# Changing a nanobody against a Xanthobacter anti-sigma factor antagonist

The target is an anti-sigma factor antagonist from Xanthobacter: MKIEKKSLGPDLVLVVLDGRLDIGGAAQVEPEFKAACAEAQVLLVDLSGTPFMASIGIRLLLAGAKGLHRKGGVMRLFACDPQVEKVLRATGVDQLVSIYGTRDEALAVAGVSPASPTAT

The starting nanobody, numbered sequentially along its chain: QVQLVESGGGLVQPGGSLRLSCAASRSISSFSSVGWYRQAPGKERESVASHFRGGLILYADSVKGRFTISRDNAKNTVYLQMNSLKPEDTAVYYCTTLGENRARASWGQGTQVTVSS

In silico complex, binder last:
């Protein structure tokens, strides 16, 4: 399991997850994933490379999304494997985060307007 | 663009209750979420309660069991019932909405809630 974090703007962060988000995968990416959530107001998560997601992976995403929501931020998922998307919808994660088909769709909605993100 | 007007704030004793209202200038049924944030002096803004279109309701841990969010789509109004108020609930409370695409959060001007012994 690999993670790449990329800043696309002052409060816009892209995370790319590549591999299985099982017990081992979630443990490998958790520190950097949590750091990305802490620095972002808008977190884009590319799931195109994630063919499987266990309950621990769902909990990792949900914890990040709740932390973002607490500070007025948002998490956006895109390019989900159909089975991963089915699980995310069945568990209700999609109520808290938006799921998009493509990166361009997820980026087109950039512009959640935080009033002042400097006092985290 | 939606305009949000909060009301119902004020000064209350510990243990007291207040009901906040948020009137929206447009239908709230189309938003992905409606909710309340608060900011106390010297603290970061935090989510208090949120009501998502799919029926999910989230509360801050500090207010669970004391605060209740509700909405009336016909009146374009969001409510926050605050019971058993504590001094640490003192803050400016903001009504918020987040659109379908989550691109544009709207915020009200805020209403002051002061809980003093």
């Amino acid at each position: 399991m690999k993670i790449e974090k990329k800043s696309l703007g002052p409060d816009l962060v892209l995370v790319v997850l590549d591999g299985r988000l099982d017990i081992g995968g979630a443990a490998q990416v958790e520190p950097e994933f949590k750091a990305a959530c802490a620095e972002a107001q808008v977190l884009l998560v590319d799931l195109s490379g994630t063919p499987f997601m266990a309950s621990i992976g769902i909990r990792l995403l949900l914890a990040g999304a709740k932390g973002l929501h607490r500070k007025g931020g948002v998490m956006r998922l895109f390019a989900c494997d159909p089975q991963v998307e089915k699980v995310l919808r069945a568990t209700g994660v999609d109520q808290l985060v938006s799921i998009y088909g493509t990166r361009d769709e997820a980026l087109a909605v950039a512009g959640v307007s935080p009033a002042s993100p400097t006092a985290t | 663009q939606v305009q949000l007007v909060e009301s119902g704030g004020g000064l209350v004793q510990p243990g007291g209750s207040l009901r906040l209202s948020c009137a929206a200038s447009r239908s709230i049924s189309s938003f992905s979420s409606v909710g309340w944030y608060r900011q106390a002096p010297g603290k970061e803004r935090e989510s208090v309660a949120s009501h998502f279109r799919g029926g999910l309701i989230l509360y801050a841990d500090s207010v669970k069991g004391r605060f209740t969010i509700s909405r009336d789509n016909a009146k374009n109004t969001v409510y926050l019932q605050m019971n058993s108020l504590k001094p640490e609930d003192t803050a400016v409370y903001y009504c918020t909405t987040l659109g379908e695409n989550r691109a544009r959060a709207s915020w009200g001007q805020g209403t002051q809630v002061t809980v003093s012994s």

All structures and outcomes here are computed predictions of the binding interface, not measurements.

1. What does G54E do in the binder's CDR2? The mutant ranks worse than the starting design. G54 only grazes the target's Q95, and with glutamate there the complex cannot be modelled with confidence. Glycine may allow a tight fit or a backbone turn that a larger, charged residue does not.

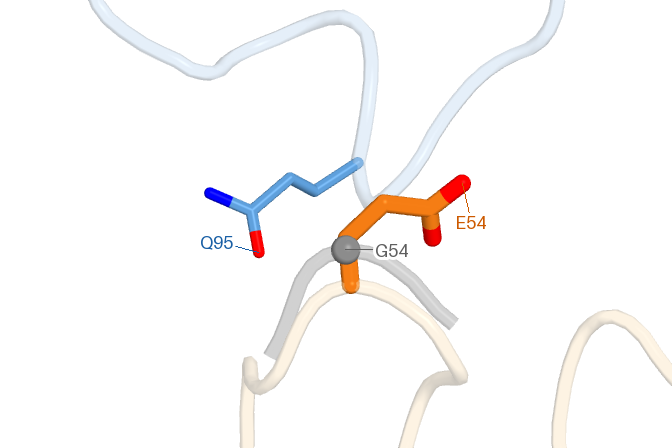
G54E beside target Q95, with the old side chain in gray, the new one in orange and target residues in blue. Only one of the repeated predictions is pictured each time, with dashes for its possible hydrogen bonds; the text goes by what most predictions agree on, which may be fewer bonds.

2. How do L56W in CDR2 and E100S in CDR3 fare together? Predicted affinity falls. The binder's L56 rests against target Q95 and hydrogen-bonds to it through the backbone, while its E100 just brushes target S98. Tryptophan might crowd Q95, but the mutant has no reliable pose, and neither change can be singled out.

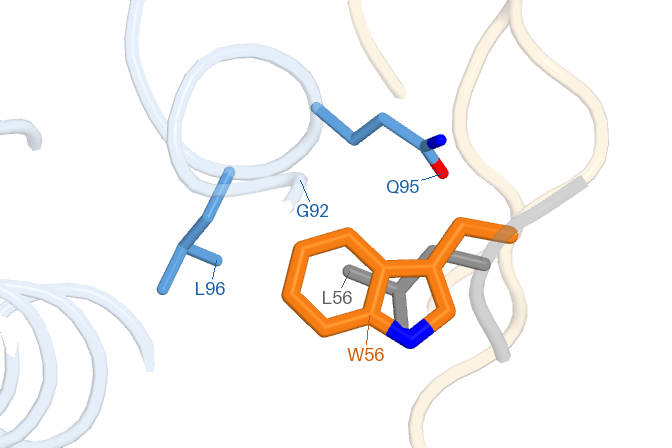
L56W with target G92, Q95 and L96.

3. What about adding a hydroxyl in CDR2 with F52Y? This ranks lower. The binder's F52 packs against target H69 and L96, and tyrosine leaves the placement uncertain. The extra polar group may have neither room nor a partner there.

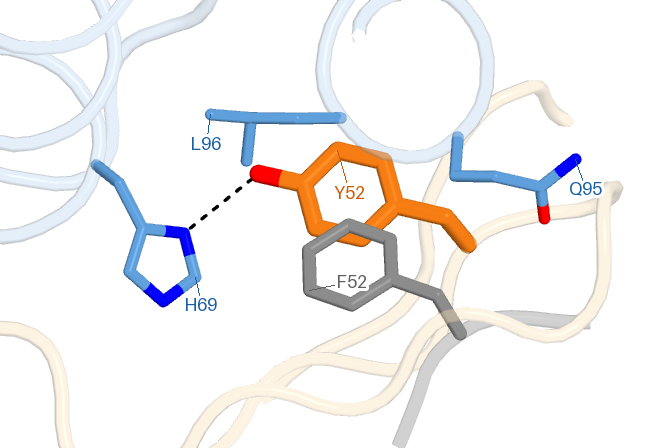
F52Y with target H69, Q95 and L96.

4. How does L58R, further along CDR2, compare? It comes out behind in the prediction. The leucine lies at the edge of target K66, H69 and L96. Arginine could bring an unwelcome positive charge near K66, though no dependable pose emerges to show it.

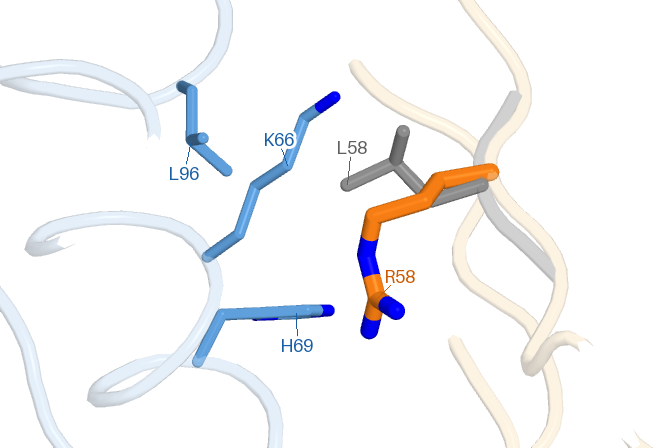
L58R laid onto the earlier design's pose, with target K66, H69 and L96.

5. What happens with G55H in CDR2? The change is predicted to be harmful. Like its neighbor, the binder's G55 makes only glancing contact with target Q95. The histidine mutant does not dock convincingly, perhaps because this turn has little space for a ring.

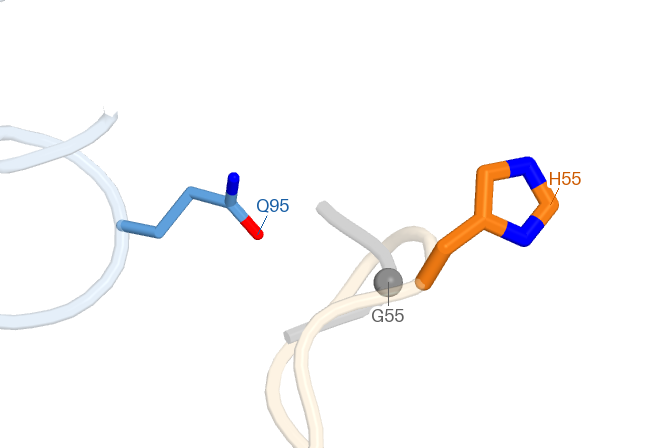
G55H laid onto the earlier design's pose, next to target Q95.

6. And F52R? It ranks worse, so the starting design remains the current lead. The flat, nonpolar ring that lies on target H69 and L96 gives way to a flexible, charged chain, and the pose becomes unreliable. Burying a charge against leucine is plausibly costly.

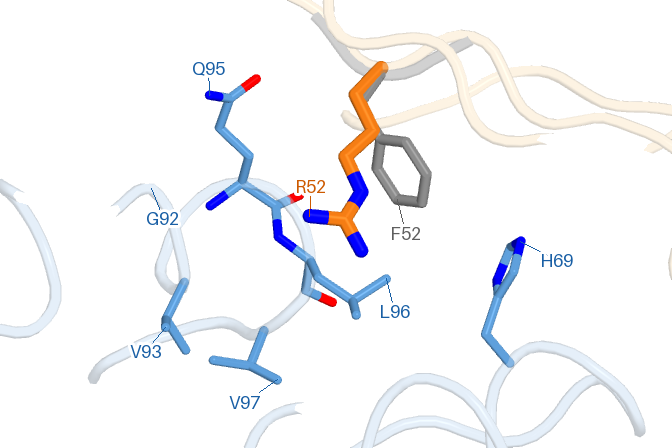
F52R laid onto the earlier design's pose, with target residues including H69, Q95 and L96.

7. What does S32K do in CDR1? Predicted affinity rises, and this mutant becomes the current lead. Serine has no steady contact, whereas lysine hydrogen-bonds to the backbone of target D94 and Q95. These are helix residues, and a long, positive side chain is probably well suited to reaching their carbonyl oxygens. The pose also shifts: binder Y37 gains a hydrogen bond to target H69, binder N101 loses its backbone bond to target Y100, and binder R102 comes away from target V97.

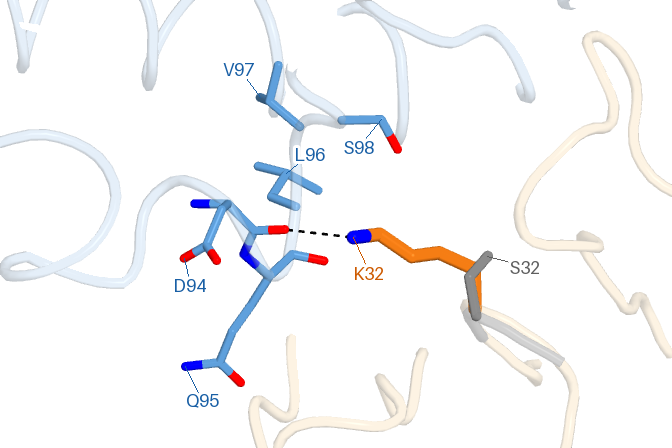
S32K with target D94, Q95, L96, V97 and S98.

8. How does L58R fare with K32 in place? It ranks far worse than the current lead. Leucine still sits lightly against target K66, H69 and L96, and arginine again yields no trustworthy complex. The result with both leads suggests that this spot suits arginine poorly.

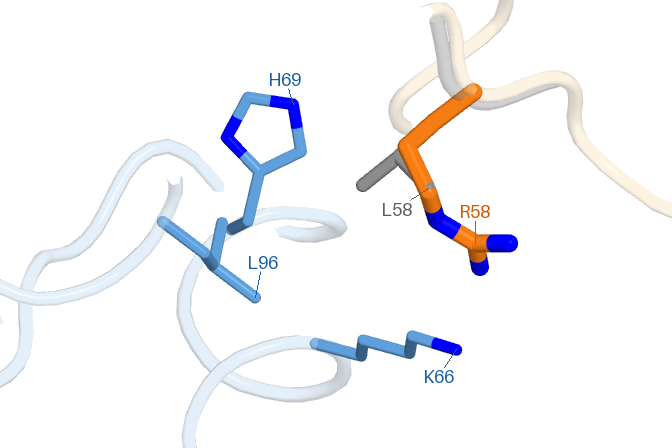
L58R laid onto the preceding design's pose, near target K66, H69 and L96.

9. What about the isomer swap L58I? Predicted affinity falls sharply, and the pose is uncertain. Isoleucine is uncharged, so repulsion from target K66 cannot account for both substitutions at this position. Leucine's shape may matter, although its faint contacts do not explain so large a drop.

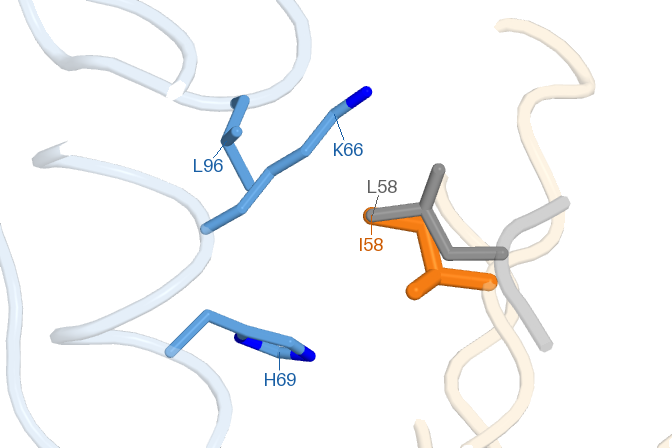
L58I with target K66, H69 and L96.

10. How does G54D compare? It comes out far behind in the prediction. Aspartate is shorter than the glutamate tried earlier, yet it too leaves the binder without a settled position. Either the negative charge or simply having a side chain beside target Q95 could be responsible.

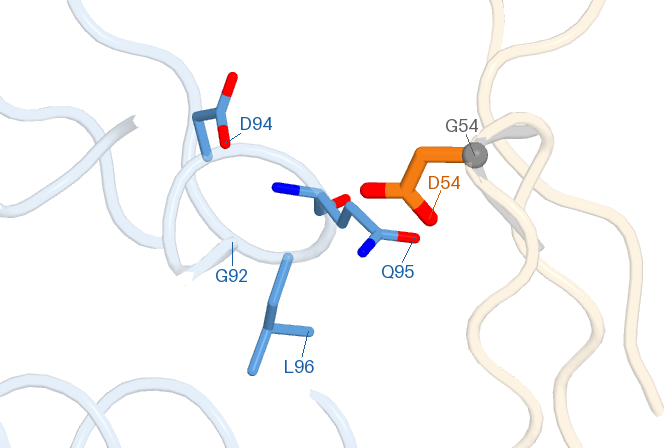
G54D laid onto the earlier design's pose, with target G92, D94, Q95 and L96.

11. What happens with F52L? The mutant ranks much lower. Leucine keeps the position hydrophobic but lacks the broad face that phenylalanine presents to target H69 and L96. No reliable pose results, which suggests that a greasy side chain alone is not enough.

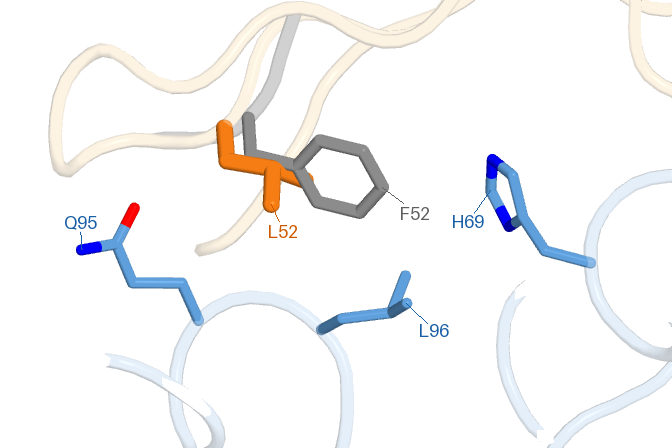
F52L with target H69, Q95 and L96.

12. And G54N? This is predicted to be very harmful, with the docking again unresolved. Asparagine is a neutral counterpart of aspartate, so charge is not a sufficient explanation. Glycine's small size or backbone freedom near target Q95 better fits all the results at binder position 54.

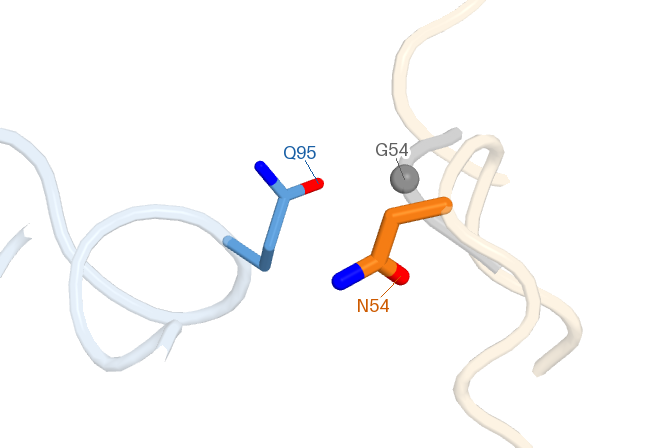
G54N beside target Q95.

13. What does R104S do in CDR3? It ranks worse. The arginine only skims target P10 and Q41, and serine makes no lasting contact, but the whole pose moves. Binder L58 gains packing on target L96, while binder Y37 loses a hydrogen bond to target H69 and binder S47 stops packing on it. The backbone bond from binder R102 to target R76 also goes. R104 may therefore help set the binder's orientation.

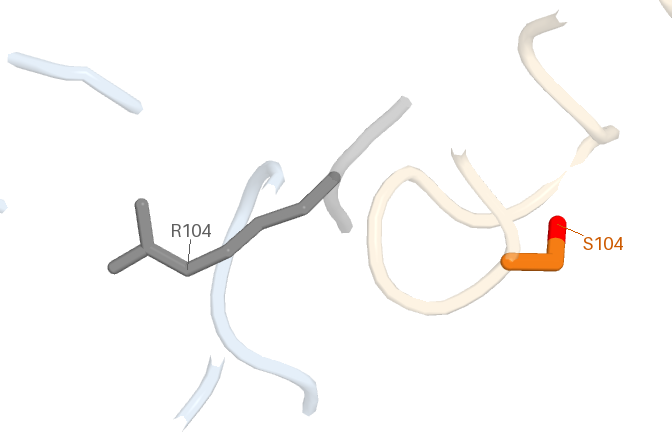
R104S, with the old binder laid onto the new pose and no target residue close enough to draw.

14. How do S50D and G55L fare together in CDR2? Predicted affinity drops steeply. The binder's S50 hydrogen-bonds to target H69 and packs against it, while G55 lightly meets target Q95. Aspartate could disturb the histidine contact, or leucine could crowd the turn. With paired changes and no credible pose, the cause stays open.

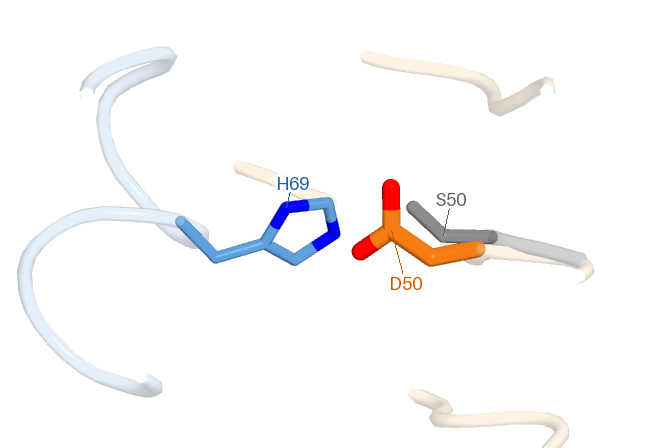
S50D laid onto the earlier design's pose, next to target H69.

15. What about K32T in CDR1? It ranks lower than the current lead, and its placement is doubtful. Threonine, like the original serine, is short and uncharged, and probably cannot reach the backbone of target D94 and Q95 as lysine does.

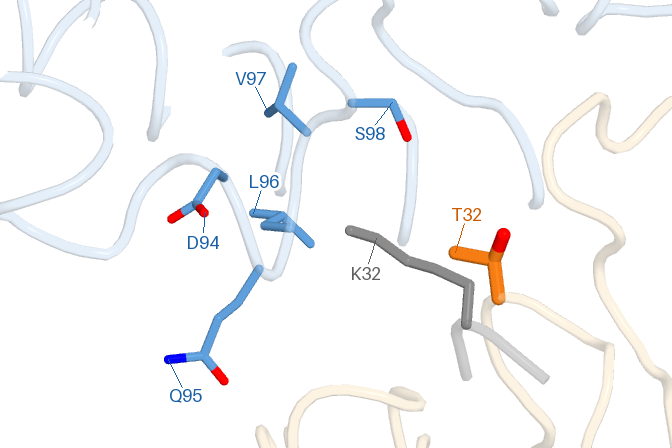
K32T with target D94, Q95, L96, V97 and S98.

16. How does F52M compare? It comes out well behind in the prediction, without a dependable pose. Methionine is nonpolar but flexible, and likely a poor substitute for a rigid ring against target H69 and L96. Together with the tyrosine, arginine and leucine mutants, this points to a preference for phenylalanine itself.

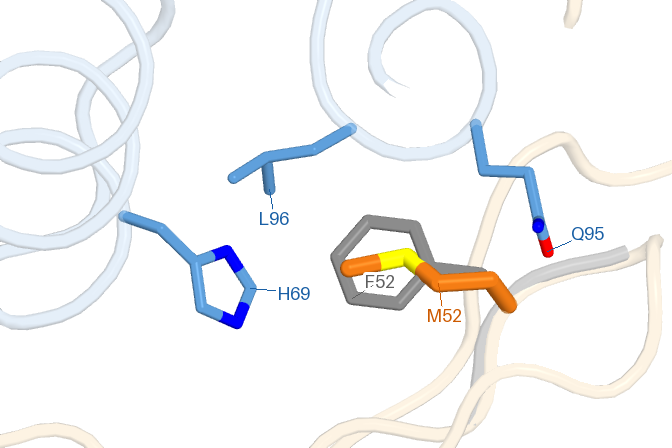
F52M laid onto the earlier design's pose, with target H69, Q95 and L96.

17. What happens with A103K in CDR3? The mutant ranks far worse. In the current lead, this alanine tucks against target A110, and lysine leaves the complex poorly defined. A long, charged chain probably fits badly in a mostly nonpolar patch that also lies near target R76.

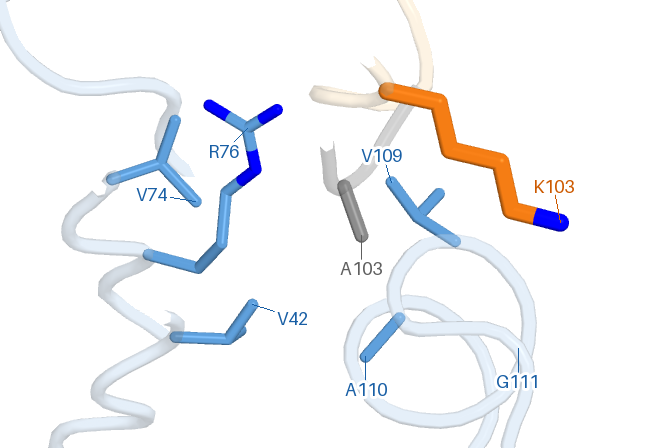
A103K laid onto the earlier design's pose, with target residues including V42, R76, V109 and A110.

18. What does R102Q do in CDR3? It ranks better and takes over as the current lead, keeping K32. Both arginine and glutamine hydrogen-bond to target R76 through the backbone, so the difference shows up nearby. Binder E100 now hydrogen-bonds to target S98 and makes a backbone bond to target Y100, and binder A103 packs on target V42. A shorter, neutral side chain may let the loop settle closer, with less positive charge near R76.

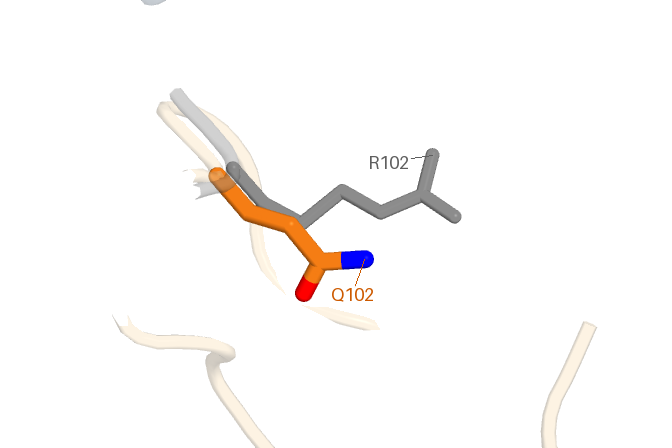
R102Q, with no target residue close enough to draw.

19. How do G99R and A105L fare together in CDR3? Predicted affinity rises, and both are carried forward. The binder's G99 grazes target R76, and the new arginine has no steady contact. At binder position 105, leucine reaches target G72, which alanine does not; glycine's exposed backbone offers a surface for a larger nonpolar group. Binder L58 also packs on target H69, and binder R104 on target V42. Leucine's contact is the more visible explanation, but neither change is tested alone.

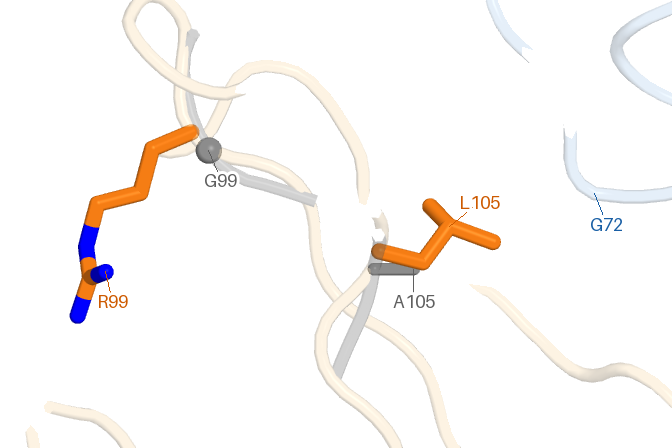
A105L and G99R, with target G72.

The best design overall carries S32K, G99R, R102Q and A105L. It ranks far better than the start, and its interface is predicted with confidence: QVQLVESGGGLVQPGGSLRLSCAASRSISSFKSVGWYRQAPGKERESVASHFRGGLILYADSVKGRFTISRDNAKNTVYLQMNSLKPEDTAVYYCTTLRENQARLSWGQGTQVTVSS

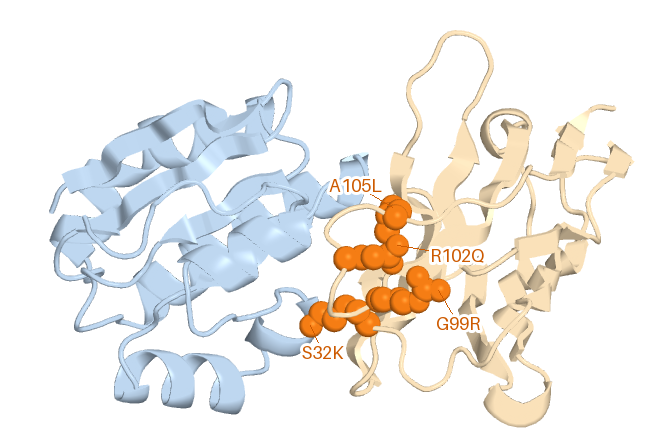
The final complex, with the target in pale blue, the binder in pale orange and side chains that differ from the start as orange spheres.

So what does this target want from a binder? The predictions favor surrounding its H69 with both polar and nonpolar groups. The binder's Y37, S47 and S50 supply hydrogen bonds, with S47 also pairing backbones with target R70. Binder F52 covers target H69 and L96, and L58 adds packing on H69. Phenylalanine at 52 and leucine at 58 outrank every replacement tried, even close relatives.

Around target D94 and Q95, the predictions favor a long, positive side chain, lysine, at binder position 32. Binder L56 holds Q95, and the turn before it ranks best with glycine at 54 and 55.

In CDR3, the favored arrangement has E100 bonding to target S98 and Y100, neutral Q102 making a backbone bond to target R76, and small A103 against target V42 and V109. Binder R104 packs on V42 and, in the final model, forms a salt bridge with target D11. Binder L105 joins Y37 on target G72, though its benefit is not separated from that of R99.

The predictions argue against side chains on the CDR2 glycines, replacing F52 or L58, shortening K32 or R104, and putting a long, charged residue at binder position 103.